Q: The target is a general stress protein FMN-binding split barrel domain-containing protein from a Pseudomonadota bacterium.

Target sequence: MAKDDLKKSVVDLISRNRYAKLITFGQDGAPRARIMTNLPMGKDMAIWFATGLSTSKIQDIKKNPNVSVFVDDPNDQTNASIIGKAEIVTDDRLRKKFWQEPFGFFFPGGPSDPDYCLIKITPKKVEYLNPGPRFIQKRARVIISL

Starting minibinder: MVKLSRRARRLLDALFEDVEEYEDYEVYTKRINGQTAISEVEDGEYVLYRIRGRRVKAYYFTDPEAFARLLFELYMLKQALRG

A: All structures and binding outcomes here are computed predictions, not laboratory measurements.

Q: What is the predicted outcome of the binder substitutions p.Arg50Lys/p.Leu74Thr/p.Ala80Ser?

A: Complex formation is predicted to be disfavoured. Originally, Arg50 in strand 4 forms a salt bridge with target Glu101. In helix 2, Leu74 rests on target Phe105 and Phe106, and Ala80 on target Met36. The variant has no reliable pose, so its contacts cannot explain the loss, and no single substitution can be blamed.

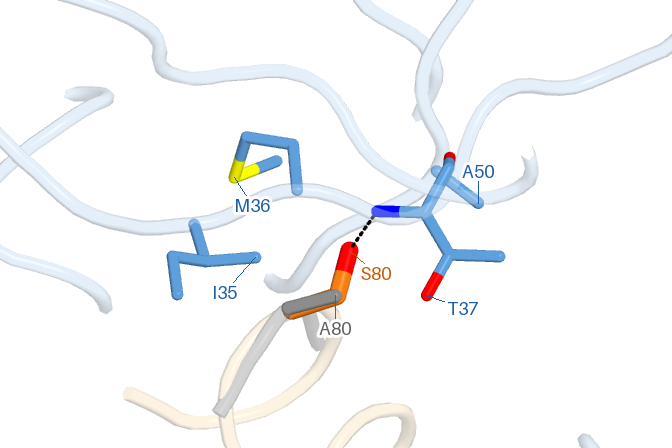
Binder p.Ala80Ser near target Ile35, Met36, Thr37 and Ala50, with the old side chain gray, the new one orange and target residues blue. Here and below, any dashes link polar atoms that lie close in one sampled model; some don't hold up in repeat predictions, and the text doesn't count them.

Q: Does p.Asn33Arg disrupt association with the target?

A: No, predicted association is greatly promoted, and this becomes the working design. The loop residue Asn33 only grazes target Phe106. Arginine, longer and positively charged, lies against target Pro108 and pairs with Asp113. That apparently outweighs a lost salt bridge between binder Lys57 and target Glu101.

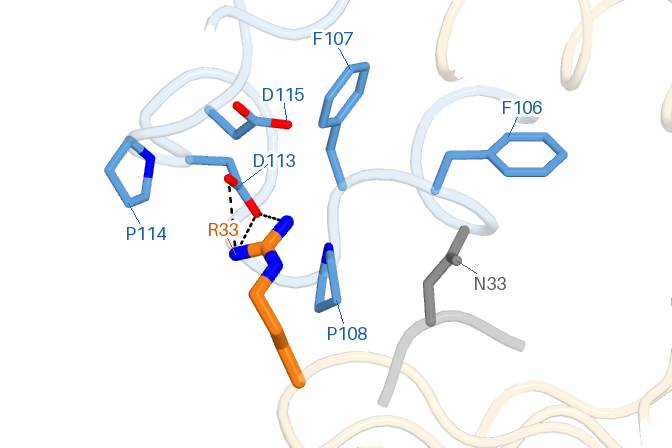
p.Asn33Arg near target Phe106, Pro108 and Asp113, with the old binder overlaid on the new pose.

Q: What does p.Arg33Phe/p.Arg50Ile/p.Gln79Leu do to binding?

A: It sharply weakens predicted binding. Phe33 settles on target Phe105 and Phe106, while Ile50 keeps contact with Phe105, but the salt bridges to target Asp113 and Glu101 both vanish. Position 79, in helix 2, skims target Ile35 either way. The lost charge pairs are plausible causes, though this step cannot separate the substitutions.

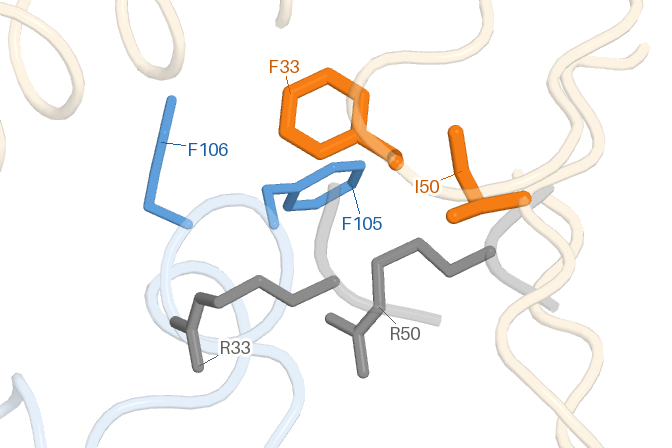
p.Arg33Phe/p.Arg50Ile near target Phe105 and Phe106, with the old binder overlaid on the new pose.

Q: Up, down or flat: how does p.Arg50Ile alone affect binding?

A: Flat, by prediction, so Arg50 stays. Isoleucine gives up the bridge to target Glu101 but still touches Phe105, which binder Leu15, Phe16 and Lys30 now also meet, perhaps compensating. This suggests the previous loss involves position 33 or 79, or the combination.

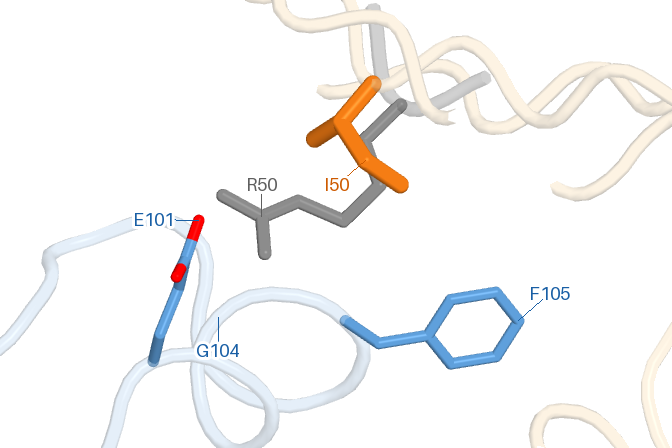
p.Arg50Ile near target Glu101, Gly104 and Phe105.

Q: What outcome is predicted for p.Leu77Gln?

A: Complex formation is predicted to be favoured, and Gln77 joins the working design. In helix 2, Leu77 contacts target Thr37, Pro102 and Phe103. Glutamine trades that packing for a hydrogen bond to Thr37, and binder Lys57 regains its bridge to target Glu101. The threonine's hydroxyl seems to make a polar partner useful beside this hydrophobic patch.

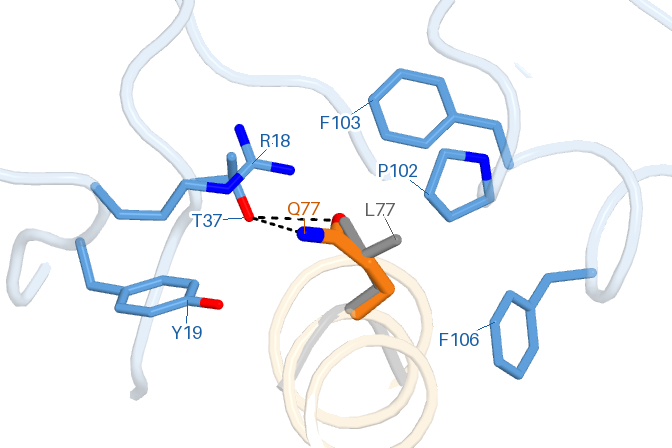
p.Leu77Gln near target Thr37, Pro102 and Phe103.

Q: Does p.Phe72Tyr disrupt association?

A: No, predicted association is essentially unaffected, and Phe72 is kept. Neither ring at this helix 2 position makes lasting contact with the target, so the added hydroxyl probably has nothing to engage.

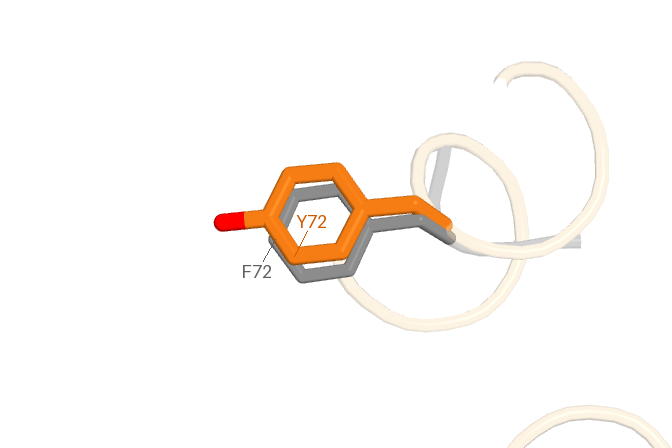
p.Phe72Tyr, with no target residue close enough to draw.

Q: What does p.Met76Asp do to binding?

A: It greatly weakens predicted binding. Met76, in helix 2, lies against target Tyr19 and Ile35. With aspartate there is no dependable pose to inspect, but a short, charged side chain is likely a poor match for that nonpolar surface.

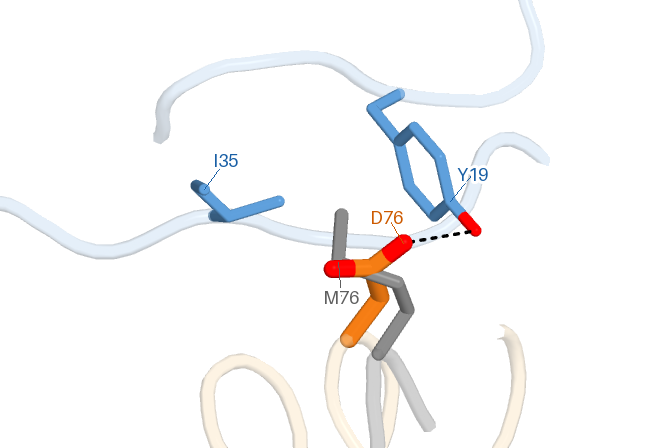
p.Met76Asp near target Tyr19 and Ile35.

Q: Up, down or flat for p.Gln35Thr?

A: Far down, in the prediction. From strand 3, Gln35 hydrogen-bonds to the backbone of target Gly104 and Phe105 and touches Pro108. Threonine retains only the proline contact. It is polar too, but probably too short to reach that backbone.

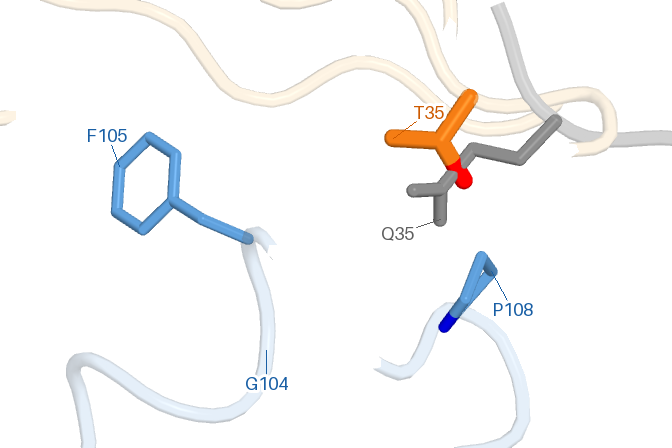
p.Gln35Thr near target Gly104, Phe105 and Pro108.

Q: How is p.Tyr59Leu predicted to affect complex formation?

A: It is predicted to be disfavoured. Tyr59, in strand 5, hydrogen-bonds to target Glu101 and leans on Phe105. Leucine makes no stable target contact, and binder Lys57 also loses its bridge to Glu101. Tyrosine seems suited here because it offers both a ring and a hydroxyl.

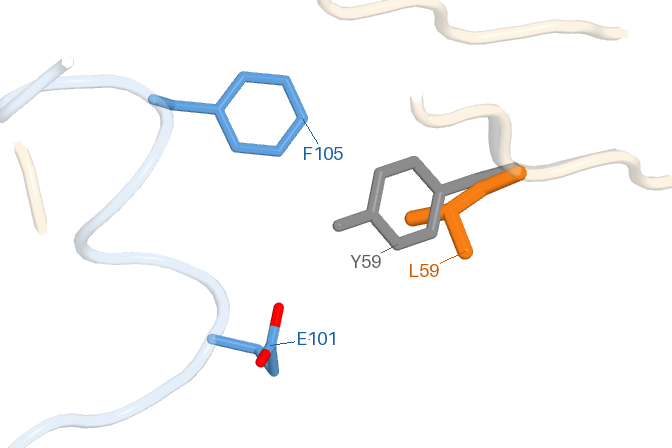
p.Tyr59Leu near target Glu101 and Phe105.

Q: Does p.Gln77Ile disrupt association?

A: Yes, association is predicted to suffer. Isoleucine nestles against target Pro102, Phe103 and Phe106 but cannot make glutamine's hydrogen bond to Thr37. Binder Arg82 also loses contact with target Ser54 and Phe106. The added hydrophobic packing apparently does not repay these losses.

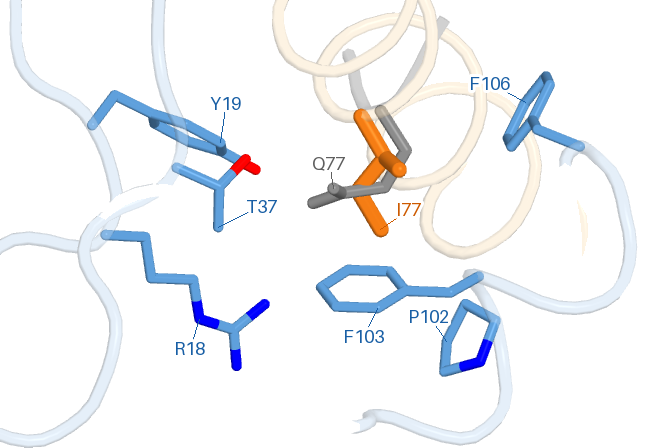
p.Gln77Ile near target Thr37, Pro102, Phe103 and Phe106.

Q: What does p.Glu73Gln do to binding?

A: It weakens predicted binding. Glu73, in helix 2, forms a salt bridge with target Arg18, hydrogen-bonds to Tyr19 and touches Pro102. Glutamine merely brushes Arg18. Since the two side chains are similar in size, the negative charge is probably what matters.

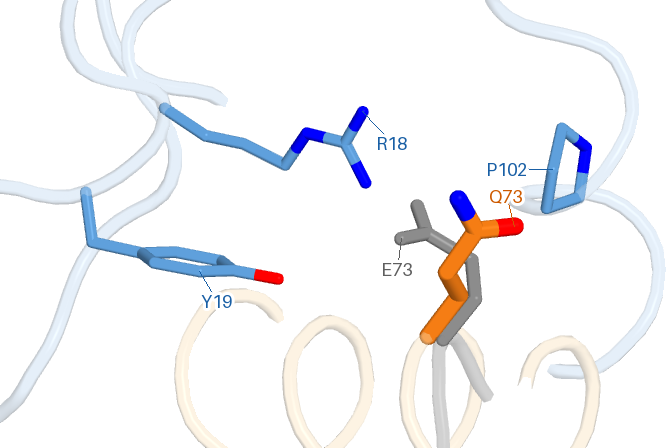
p.Glu73Gln near target Arg18, Tyr19 and Pro102.

Q: Up, down or flat for p.Leu70Tyr/p.Gln77Leu/p.Leu81Phe?

A: Up, by prediction, and all three helix 2 substitutions enter the working design. Leu70 has no persistent target contact, whereas Tyr70 reaches target Pro102 and Phe105. Leu77 gives up the hydrogen bond to target Thr37 but packs against it and against Pro102, Phe103 and Phe106. Phe81 keeps leucine's contacts with target Ala50, Phe103, Phe106 and Phe107, and swaps a backbone hydrogen bond to Thr51 for packing. Fuller coverage of this aromatic surface may explain the gain, but no one substitution can take the credit.

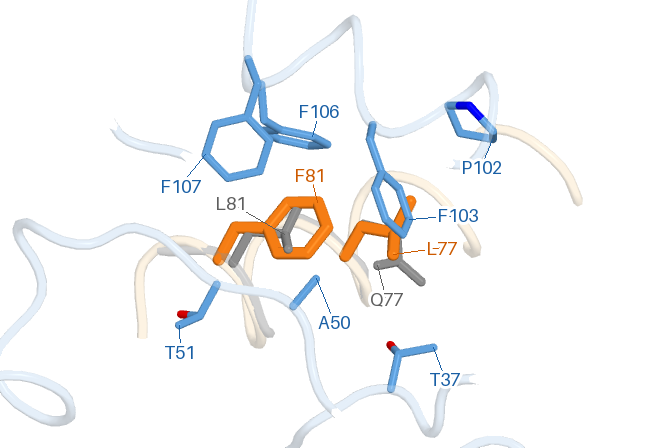
p.Gln77Leu/p.Leu81Phe near target Thr37, Ala50, Thr51, Phe103, Phe106 and Phe107.

Q: What outcome is predicted for p.Arg50Phe?

A: Complex formation is predicted to be disfavoured. Phenylalanine still touches target Gly104 and Phe105, but loses arginine's bridge to Glu101 and hydrogen bond to the Gly104 backbone. Binder Leu48 and Tyr59 lose contact with Phe105 while other residues gain it. Because isoleucine is tolerated in an earlier design, lost charge may not be the whole reason, and the ring's bulk could contribute.

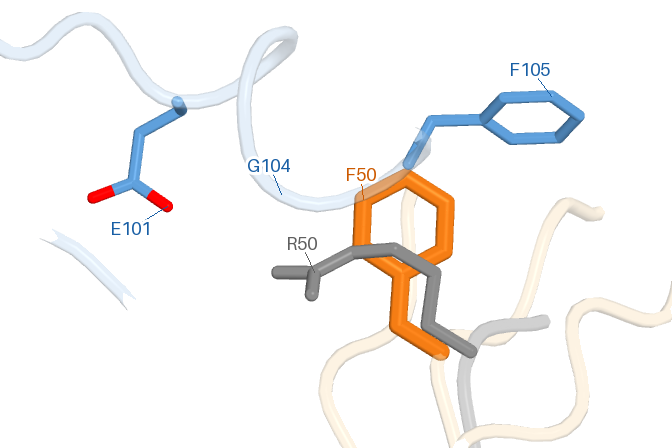
p.Arg50Phe near target Glu101, Gly104 and Phe105.

Q: Does p.Leu74Ser disrupt association?

A: Yes, predicted association is severely disrupted. Leu74 sits against target Phe105 and Phe106, while serine hardly reaches Phe106. Binder Leu48 and Tyr59 also lose Phe105, and Tyr70 loses target Pro102, despite new contacts elsewhere. The leucine appears to anchor a hydrophobic cluster that a small polar residue cannot support.

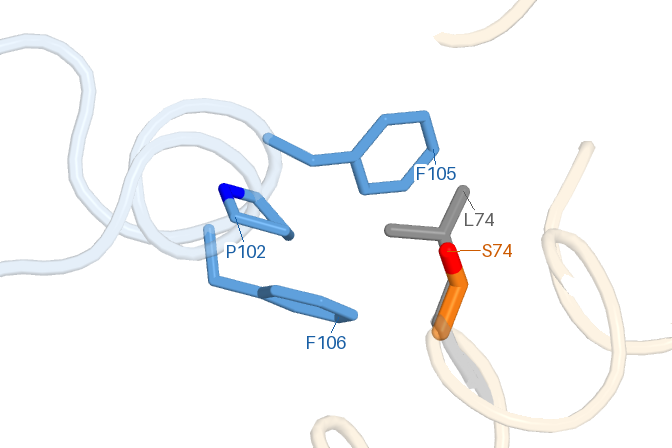
p.Leu74Ser near target Pro102, Phe105 and Phe106.

Q: What does p.Gln79Val do to binding?

A: Nothing notable. Predicted binding holds steady, and Gln79 stays. Both side chains only graze target Ile35, which suggests a peripheral position.

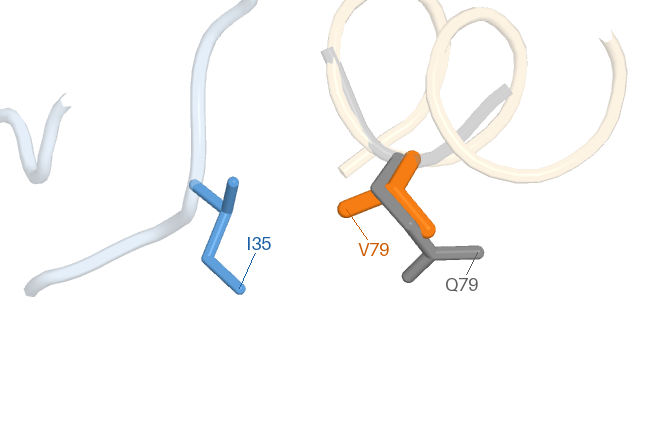
p.Gln79Val near target Ile35.

Q: Up, down or flat for p.Gly83Asn?

A: Flat, as modelled, so glycine remains. At the binder's C-terminus, Gly83 makes a backbone hydrogen bond to target Lys57. Asparagine instead rests on target Arg34, apparently an even trade.

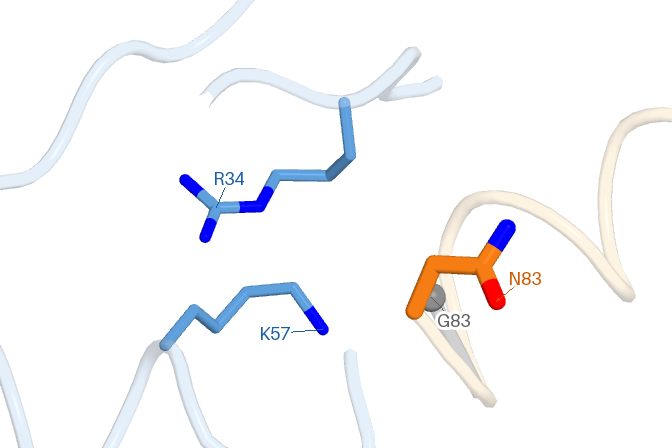
p.Gly83Asn near target Arg34 and Lys57.

Q: Which design is best overall?

A: The one carrying p.Asn33Arg/p.Leu70Tyr/p.Leu81Phe, with position 77 back at its original leucine. It is predicted to bind far better than the start, with a confidently modelled interface.

Final sequence: MVKLSRRARRLLDALFEDVEEYEDYEVYTKRIRGQTAISEVEDGEYVLYRIRGRRVKAYYFTDPEAFARYLFELYMLKQAFRG

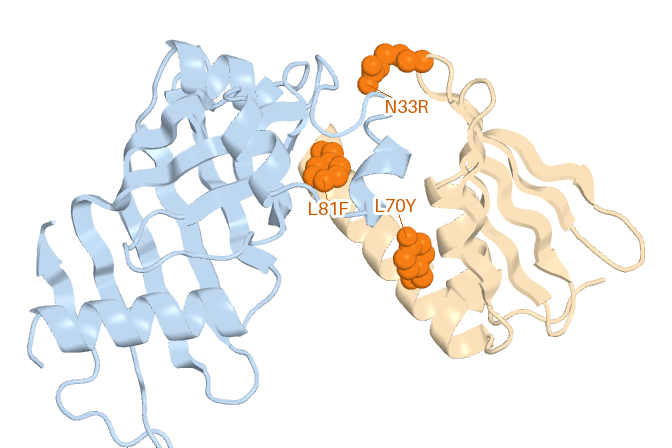
The final complex, with the target pale blue, the binder pale orange and side chains that differ from the start shown as orange spheres.

Q: What does this target want from a binder?

A: The predictions favour hydrophobic coverage of target Pro102, Phe103, Phe105 and Phe106, supplied by binder Leu74 together with the Tyr70, Leu77 and Phe81 combination. Position 77 depends on context: before that combination, glutamine beats both leucine and isoleucine. Binder Met76 provides a nonpolar partner for target Tyr19 and Ile35.

Around this core, they favour well-placed polar groups: binder Arg33 for target Asp113, Glu73 for target Arg18, Gln35 for the target backbone near Gly104, and Tyr59 for target Glu101. Binder Arg50 also pairs with Glu101, though isoleucine can stand in for it in an earlier design.

The predictions argue against small polar or charged residues at binder positions 74 and 76, shortening Gln35, neutralising Glu73, leucine at 59 and phenylalanine at 50. Positions 72, 79 and 83 tolerate the single substitutions tried, with no predicted gain.